Researcher: The target is a DUF4325 domain-containing protein from Methanobrevibacter, possibly a single domain of it: MKVKEIKIEKEIYKKLGMRESAESFFKNLDNDVPTIIIDFDNVEFMSRSFAQEYIYQKTQRKNKIEETNMSKFVKSMYDVVCNDYKKHLTNL

The starting nanobody, numbered sequentially along its chain, is: EVQLVESGGGLVQAGESLRLSCAASGSGLRVILMGWYRQPPGKQREGVAAILFFGETAYAESVKGRFAISKANAKNTVYLQMNSLRPEDTAVYYCKVLSIDDEYWGQGTQVTVSS

Modelled complex:
């Protein structure tokens, strides 16, 4: 099984602040491999708007996207955004 | 413009099954949540089941274990598998689609469960 690893800090920056950067990052991702591992090593910060777009784009992909090496701060923002989306289910 | 196409309703006997589907289409549509609501005769509309774009689901307590919601991401289509139907499941079932920008409702499909 072919797996591709990408350091997102090298593709964007150590601070992930803009929705448009997430959008652009996914437009350039390889569609020809079954699994892409996105390595968050050296990422110091991720904004809410970046995380929102990242999570949305990730779920629209046909190939598998896995994350590694998120710092506590980056993981916390990712989880906050996931929970924000999940809140739509509580009004059922 | 966004269009919702609902199908799968009908008349069935208690204990039987039905599968509802709802396909959403529209240029630039970014779907966050799809779900099913129902309005029983003479009652207010109530939630039945919903599914988020990343697959997490929720169900009304009255349908847990009998109904299953699923989706086909490539088609923006949601399904409701309704098993072990009861007369109290009789209602008009509405598809709901929540996008980034707006909320859309289907026209409704009648489900009638006779004893």
């Amino acid at each position: 099984m072919k797996v591709k690893e990408i350091k997102i800090e090298k593709e964007i920056y150590k601070k992930l602040g803009m929705r448009e950067s997430a959008e652009s990052f996914f437009k350039n991702l390889d569609n020809d491999v079954p699994t892409i591992i996105i390595d968050f090593d050296n990422v110091e910060f991720m904004s809410r708007s970046f995380a929102q777009e990242y999570i949305y784009q990730k779920t629209q992909r046909k190939n598998k996207i896995e994350e590694t090496n998120m710092s506590k701060f980056v993981k916390s923002m990712y989880d906050v955004v996931c929970n924000d989306y999940k809140k739509h289910l509580t009004n059922l | 413009e966004v269009q919702l196409v609902e199908s799968g309703g009908g008349l069935v006997q208690a204990g039987e099954s039905l599968r509802l589907s709802c396909a959403a289409s529209g240029s630039g549509l970014r779907v966050i949540l799809m779900g099913w609501y129902r309005q029983p005769p003479g009652k207010q509309r109530e939630g039945v089941a919903a599914i988020l774009f990343f697959g997490e689901t929720a169900y009304a307590e009255s349908v847990k274990g009998r109904f299953a919601i699923s989706k086909a991401n490539a088609k923006n289509t949601v399904y409701l598998q309704m098993n072990s139907l009861r007369p109290e499941d009789t209602a008009v079932y509405y598809c709901k689609v929540l996008s980034i920008d707006d909320e859309y409702w289907g026209q409704g499909t009648q489900v009638t469960v006779s004893s």

Modeller: All the structures and binding outcomes we discuss come from computation, not from measurement.

Researcher: Take A58N, in the binder's CDR2, where the alanine rests against the target's L89. What happens?

Modeller: Predicted binding is stronger, and this becomes the best design so far. N58 hydrogen-bonds to the backbone of L89 and touches both L89 and L92. The binder's F54 also gains the target's I55 and T59, although binder E56 loses its salt bridge to target K86. The benefit could come from these wider adjustments, so the hydrogen bond cannot simply take the credit.

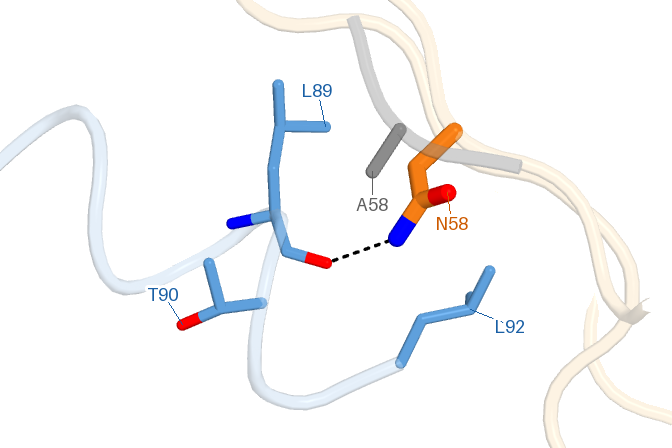
A58N is shown with the old side chain in gray, the new one in orange, and target residues L89, T90 and L92 in blue. Dashes in these pictures mark polar contacts in a single prediction; the text goes by what most predictions agree on, which may be fewer bonds.

Researcher: Also in CDR2, L52 lies against the target's Y85, K86 and L89. How does L52F fare?

Modeller: It is disfavored by the calculation. Phenylalanine keeps the same partners, but the binder's F53 loses target Y56, and its F54 loses Y85 and K86. The larger ring probably crowds its neighbors, and new contacts from CDR3 do not make up for that.

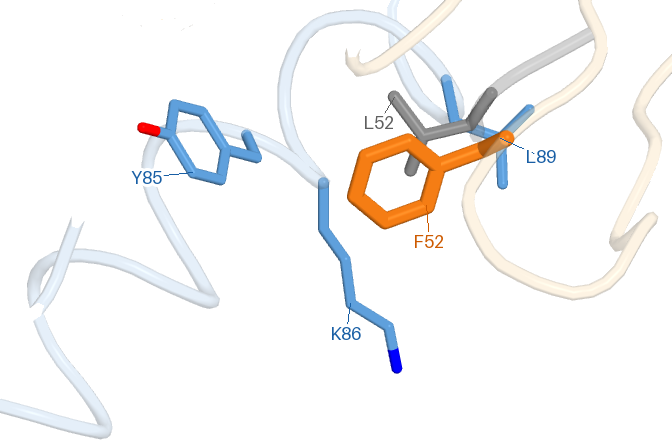
L52F is shown with target residues Y85, K86 and L89.

Researcher: The binder's A50 only grazes the target's L89 and L92. What about A50F?

Modeller: That mutation is predicted to impair binding. The ring does reach L92, and the contacts offer no clear explanation for the setback. Perhaps so much bulk fits poorly at the base of CDR2.

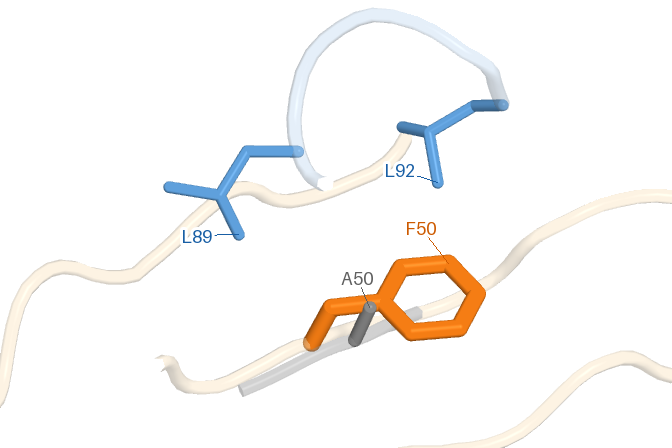
A50F appears beside the target's L89 and L92.

Researcher: F53 in CDR2 meets the target's Y56 and Y85. What does F53P do?

Modeller: Predicted binding is far weaker. Proline touches T59 but neither tyrosine, and the binder's F54 comes away from Y85 and K86. Proline has little reach and restricts the backbone, so it likely both removes hydrophobic contact and distorts the loop.

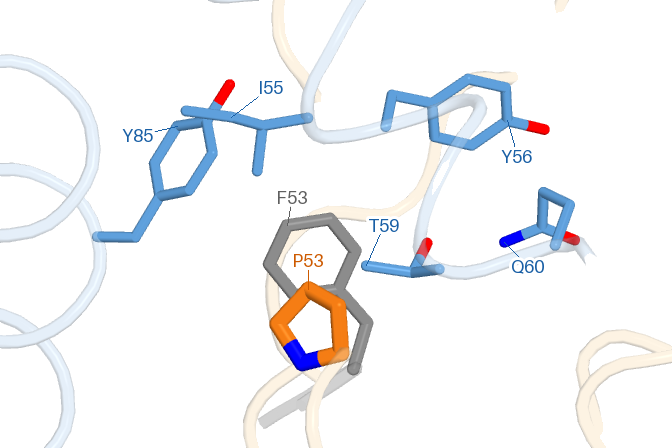
F53P is shown among target residues I55, Y56, T59, Q60 and Y85.

Researcher: Suppose the binder's L52, against Y85, K86 and L89 of the target, gets the smaller substitution L52V.

Modeller: This is expected to reduce affinity. Valine retains only L89, and the binder's F53 loses Y56, though the salt bridge from E56 to target K86 returns. Size alone may not be the issue: valine branches close to the backbone, which could unsettle the neighboring residues.

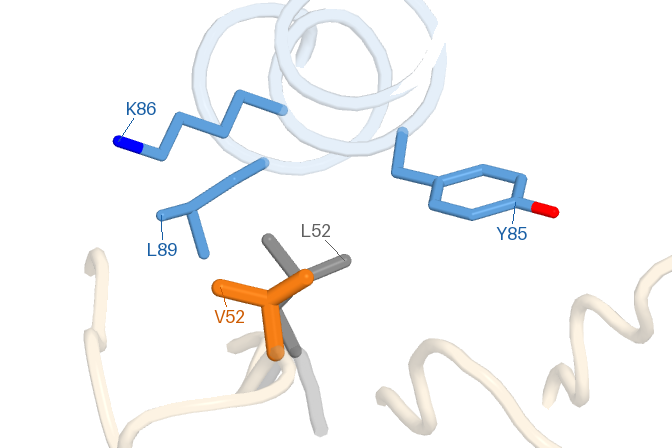
L52V is drawn with the target's Y85, K86 and L89.

Researcher: I51, in the same loop, hardly reaches the target's L89. How does I51H compare with the best design so far?

Modeller: The calculation disfavors it. Histidine makes no lasting target contact, and the nanobody shifts position. Its L52 loses Y85 and L89, and its L33 trades H88 for Y85. I infer that isoleucine supports the loop from within the nanobody, a job that suits a polar ring less well.

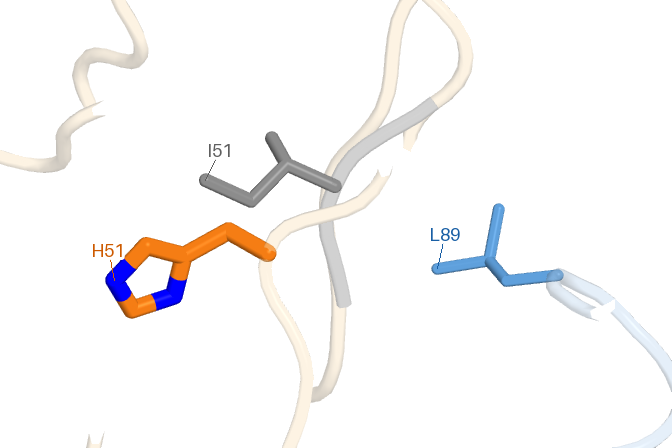
I51H is shown near target residue L89.

Researcher: The binder's F54 contacts the target's I55, T59, Y85 and K86. Does F54Y change anything?

Modeller: Yes, predicted binding is weaker. Of those partners, tyrosine keeps only T59. A new hydrogen bond from the backbone of binder V31 to target Y56 does not compensate. The added hydroxyl probably fits poorly in this largely nonpolar site, where burying it would cost its interactions with water.

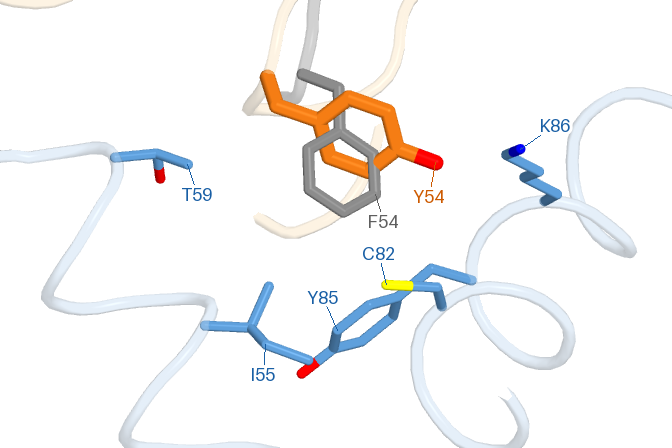
F54Y is shown with target residues I55, T59, C82, Y85 and K86.

Researcher: What if the binder's F53, touching target Y56 and Y85, is changed by F53L?

Modeller: That is predicted to improve binding greatly, and it joins A58N in the best design so far. Leucine holds both tyrosines and adds T59. Next door, F54 gains the target's C82, while I100 in CDR3 moves from Y56 to Q52. Leucine seems large enough to fill this hydrophobic spot, yet compact enough to let F54 settle in further.

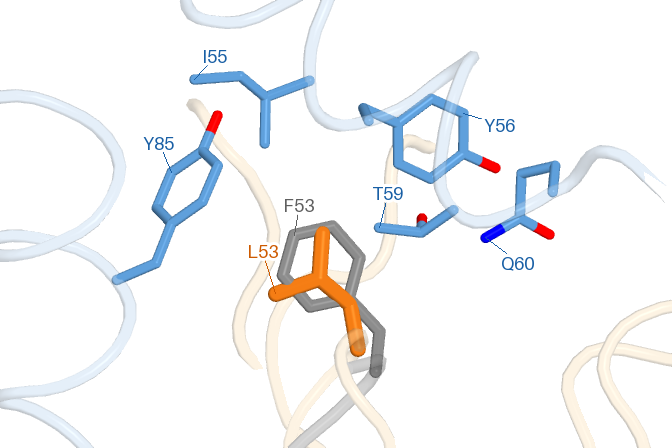
F53L appears among the target's I55, Y56, T59, Q60 and Y85.

Researcher: In CDR3, L98 leans on the target's H88. What is the result of L98T?

Modeller: Expected affinity is about the same, so leucine stays. Threonine still touches H88, and the binder's N73 picks up target Q60. This contact apparently does not require a large hydrophobic side chain.

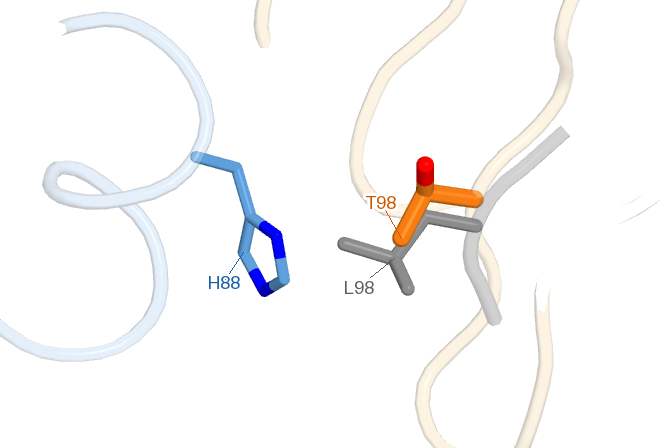
L98T is drawn beside target residue H88.

Researcher: In the best design so far, L52 touches the target's Y85 and K86. How about L52N?

Modeller: The mutation is expected to enhance affinity, and it is carried forward. Asparagine only brushes Y85, K86 and L89, while the binder's E56 leaves L89 and regains its salt bridge to K86. That bridge also returned with valine, so it cannot be the whole explanation. A compact polar residue may suit the loop's shape, though it enters a design containing L53, which the other substitutions here did not.

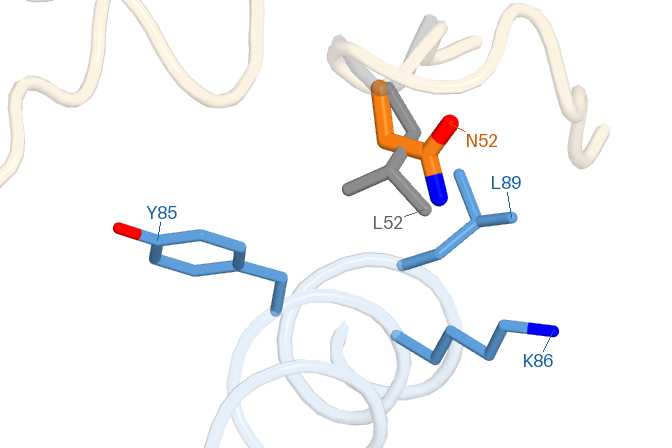
L52N is shown with the target's Y85, K86 and L89.

Researcher: The binder's Y59 has only glancing contact with target L92. What does Y59W do?

Modeller: Predicted binding hardly changes, and tyrosine is retained. Tryptophan also just skims L92, so its extra surface seems to go unused at this edge of the interface.

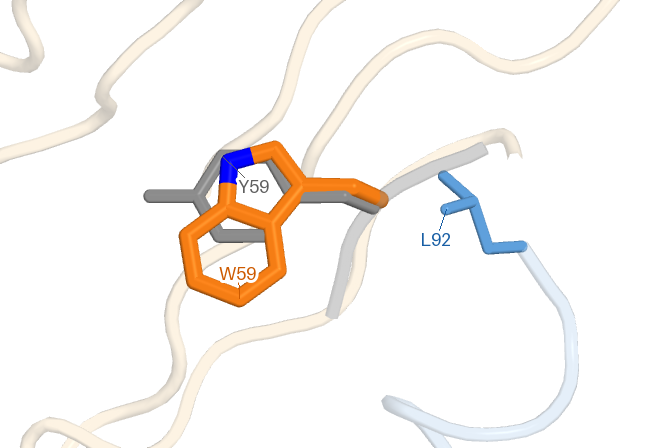
Y59W appears near target residue L92.

Researcher: The binder's F54 now sits among the target's I55, T59, C82, Y85 and K86. What follows from F54I?

Modeller: It is strongly disfavored by the calculation. Isoleucine contacts only T59, and the salt bridge between binder E56 and target K86 disappears. Hydrophobicity alone appears insufficient. Taken with the tyrosine variant, this suggests a site that needs the reach of a flat ring without a polar tip.

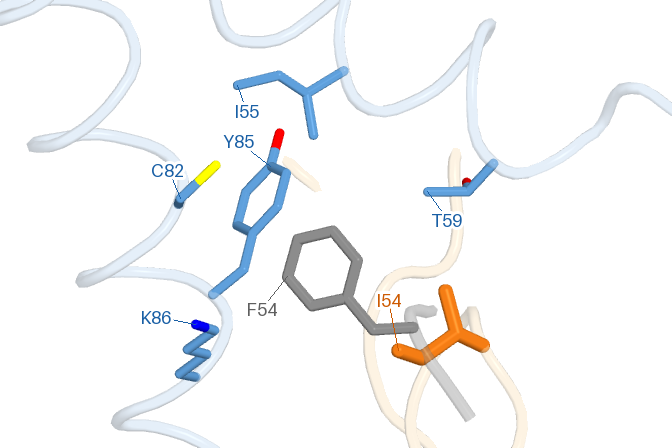
F54I is drawn among target residues I55, T59, C82, Y85 and K86.

Researcher: The binder's N58 hydrogen-bonds to the backbone of target L89 and touches L89 and L92. What if it reverts, with N58A?

Modeller: The calculation shows no clear preference, so N58 remains. Alanine keeps L89 but loses L92 and the hydrogen bond, while the binder's N52 draws closer to L89. Asparagine's earlier advantage seems to depend on its surroundings, and may have faded once positions 52 and 53 changed.

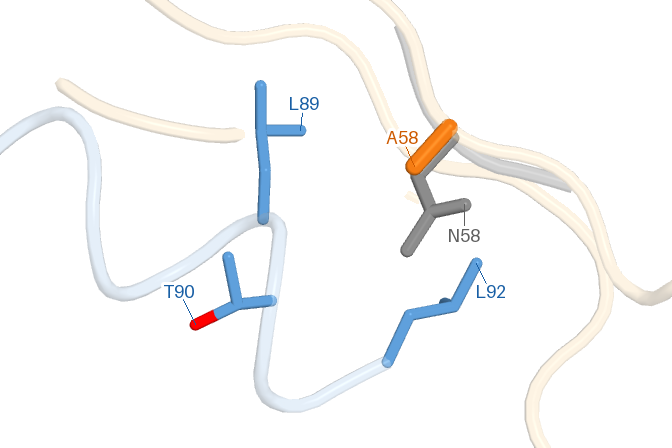
N58A is shown with target residues L89, T90 and L92.

Researcher: In CDR1, R30 forms salt bridges with the target's E23 and E53 and lies against E53 and Y56. How does R30K fare?

Modeller: Predicted binding is essentially unchanged, and arginine is kept. Lysine preserves those interactions, though it sits near the positively charged R19 of the target, which loses its salt bridge to binder D101. Either long, positive side chain seems able to serve this acidic patch.

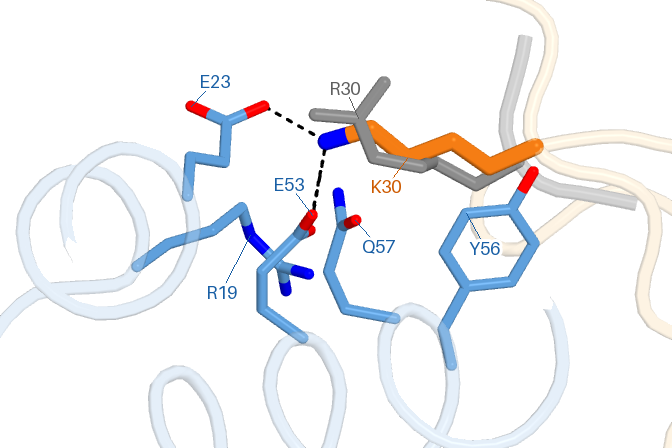
R30K appears with the target's R19, E23, E53, Y56 and Q57.

Researcher: Consider N58V, replacing the binder asparagine that touches target L89 and L92 and bonds to the L89 backbone.

Modeller: It is expected to leave affinity much as it is, and is not adopted. Valine contacts both leucines without the hydrogen bond, and the binder's N52 again gains L89. Nonpolar contact appears adequate here.

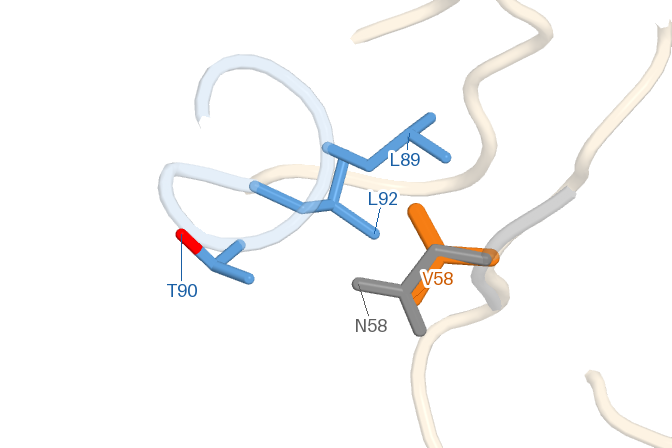
N58V is drawn beside the target's L89, T90 and L92.

Researcher: The binder's E56 in CDR2 pairs with the target's K86. What happens with E56D?

Modeller: The variant is neither favored nor disfavored, so glutamate stays. The shorter aspartate loses the salt bridge and merely grazes L89. That bridge probably contributes little, as is common when water competes for both charges.

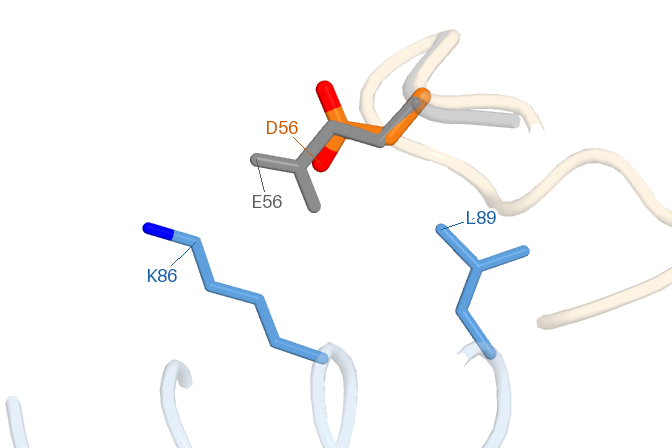
E56D is shown with target residues K86 and L89.

Researcher: And N58R, in place of the asparagine with its L89 backbone bond and its contacts to target L89 and L92?

Modeller: Predicted binding is about equal, and asparagine is retained. Arginine lies along L89, T90 and L92 and hydrogen-bonds to the backbone of T90 instead. This spot, at the end of a target helix, seems open enough to accept very different side chains.

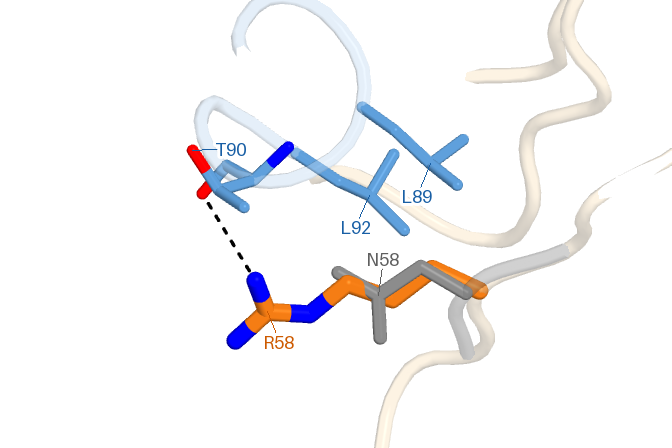
N58R appears alongside the target's L89, T90 and L92.

Researcher: Which design is best overall?

Modeller: The one combining L52N, F53L and A58N. Its predicted binding is far stronger than the starting nanobody's, and its interface is modelled with confidence: EVQLVESGGGLVQAGESLRLSCAASGSGLRVILMGWYRQPPGKQREGVAAINLFGETNYAESVKGRFAISKANAKNTVYLQMNSLRPEDTAVYYCKVLSIDDEYWGQGTQVTVSS

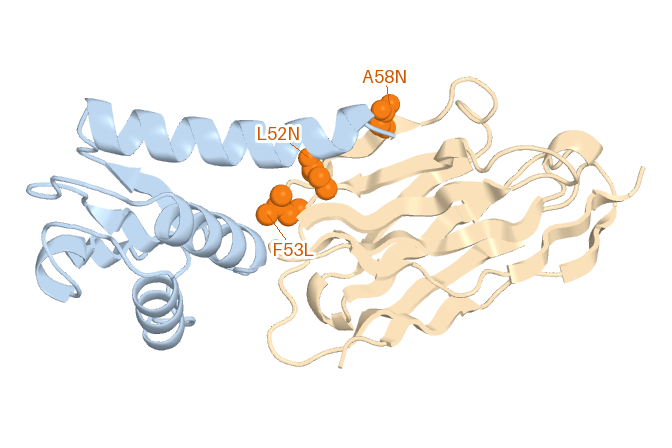
The whole final complex is shown with the target in pale blue, the binder in pale orange, and side chains that differ from the start as orange spheres.

Researcher: What does this target want from a binder?

Modeller: The predictions favor a closely fitted hydrophobic pair in CDR2, set against the target's helices. Leucine at 53 meets Y56, T59 and Y85, and phenylalanine at 54 fills the site formed by I55, T59, C82, Y85 and K86. Beside them, they favor compact, polar asparagine at 52 and retaining isoleucine at 51.

Around that core, arginine or lysine at binder position 30 complements the target's E23 and E53. The binder's I32 covers Y85, its L33 covers H88 and L89, its I100 meets Q52, and its D101 pairs with R19, though no variant probes those positions. Binder positions 56, 58, 59 and 98 tolerate the alternatives tried in the later designs.

The predictions argue most strongly against proline at 53 and isoleucine at 54. They also disfavor tyrosine at 54, phenylalanine at 50, histidine at 51, and phenylalanine or valine at 52. Extra bulk or an added contact is no guarantee of better predicted binding, especially when it disturbs how residues 53 and 54 fit.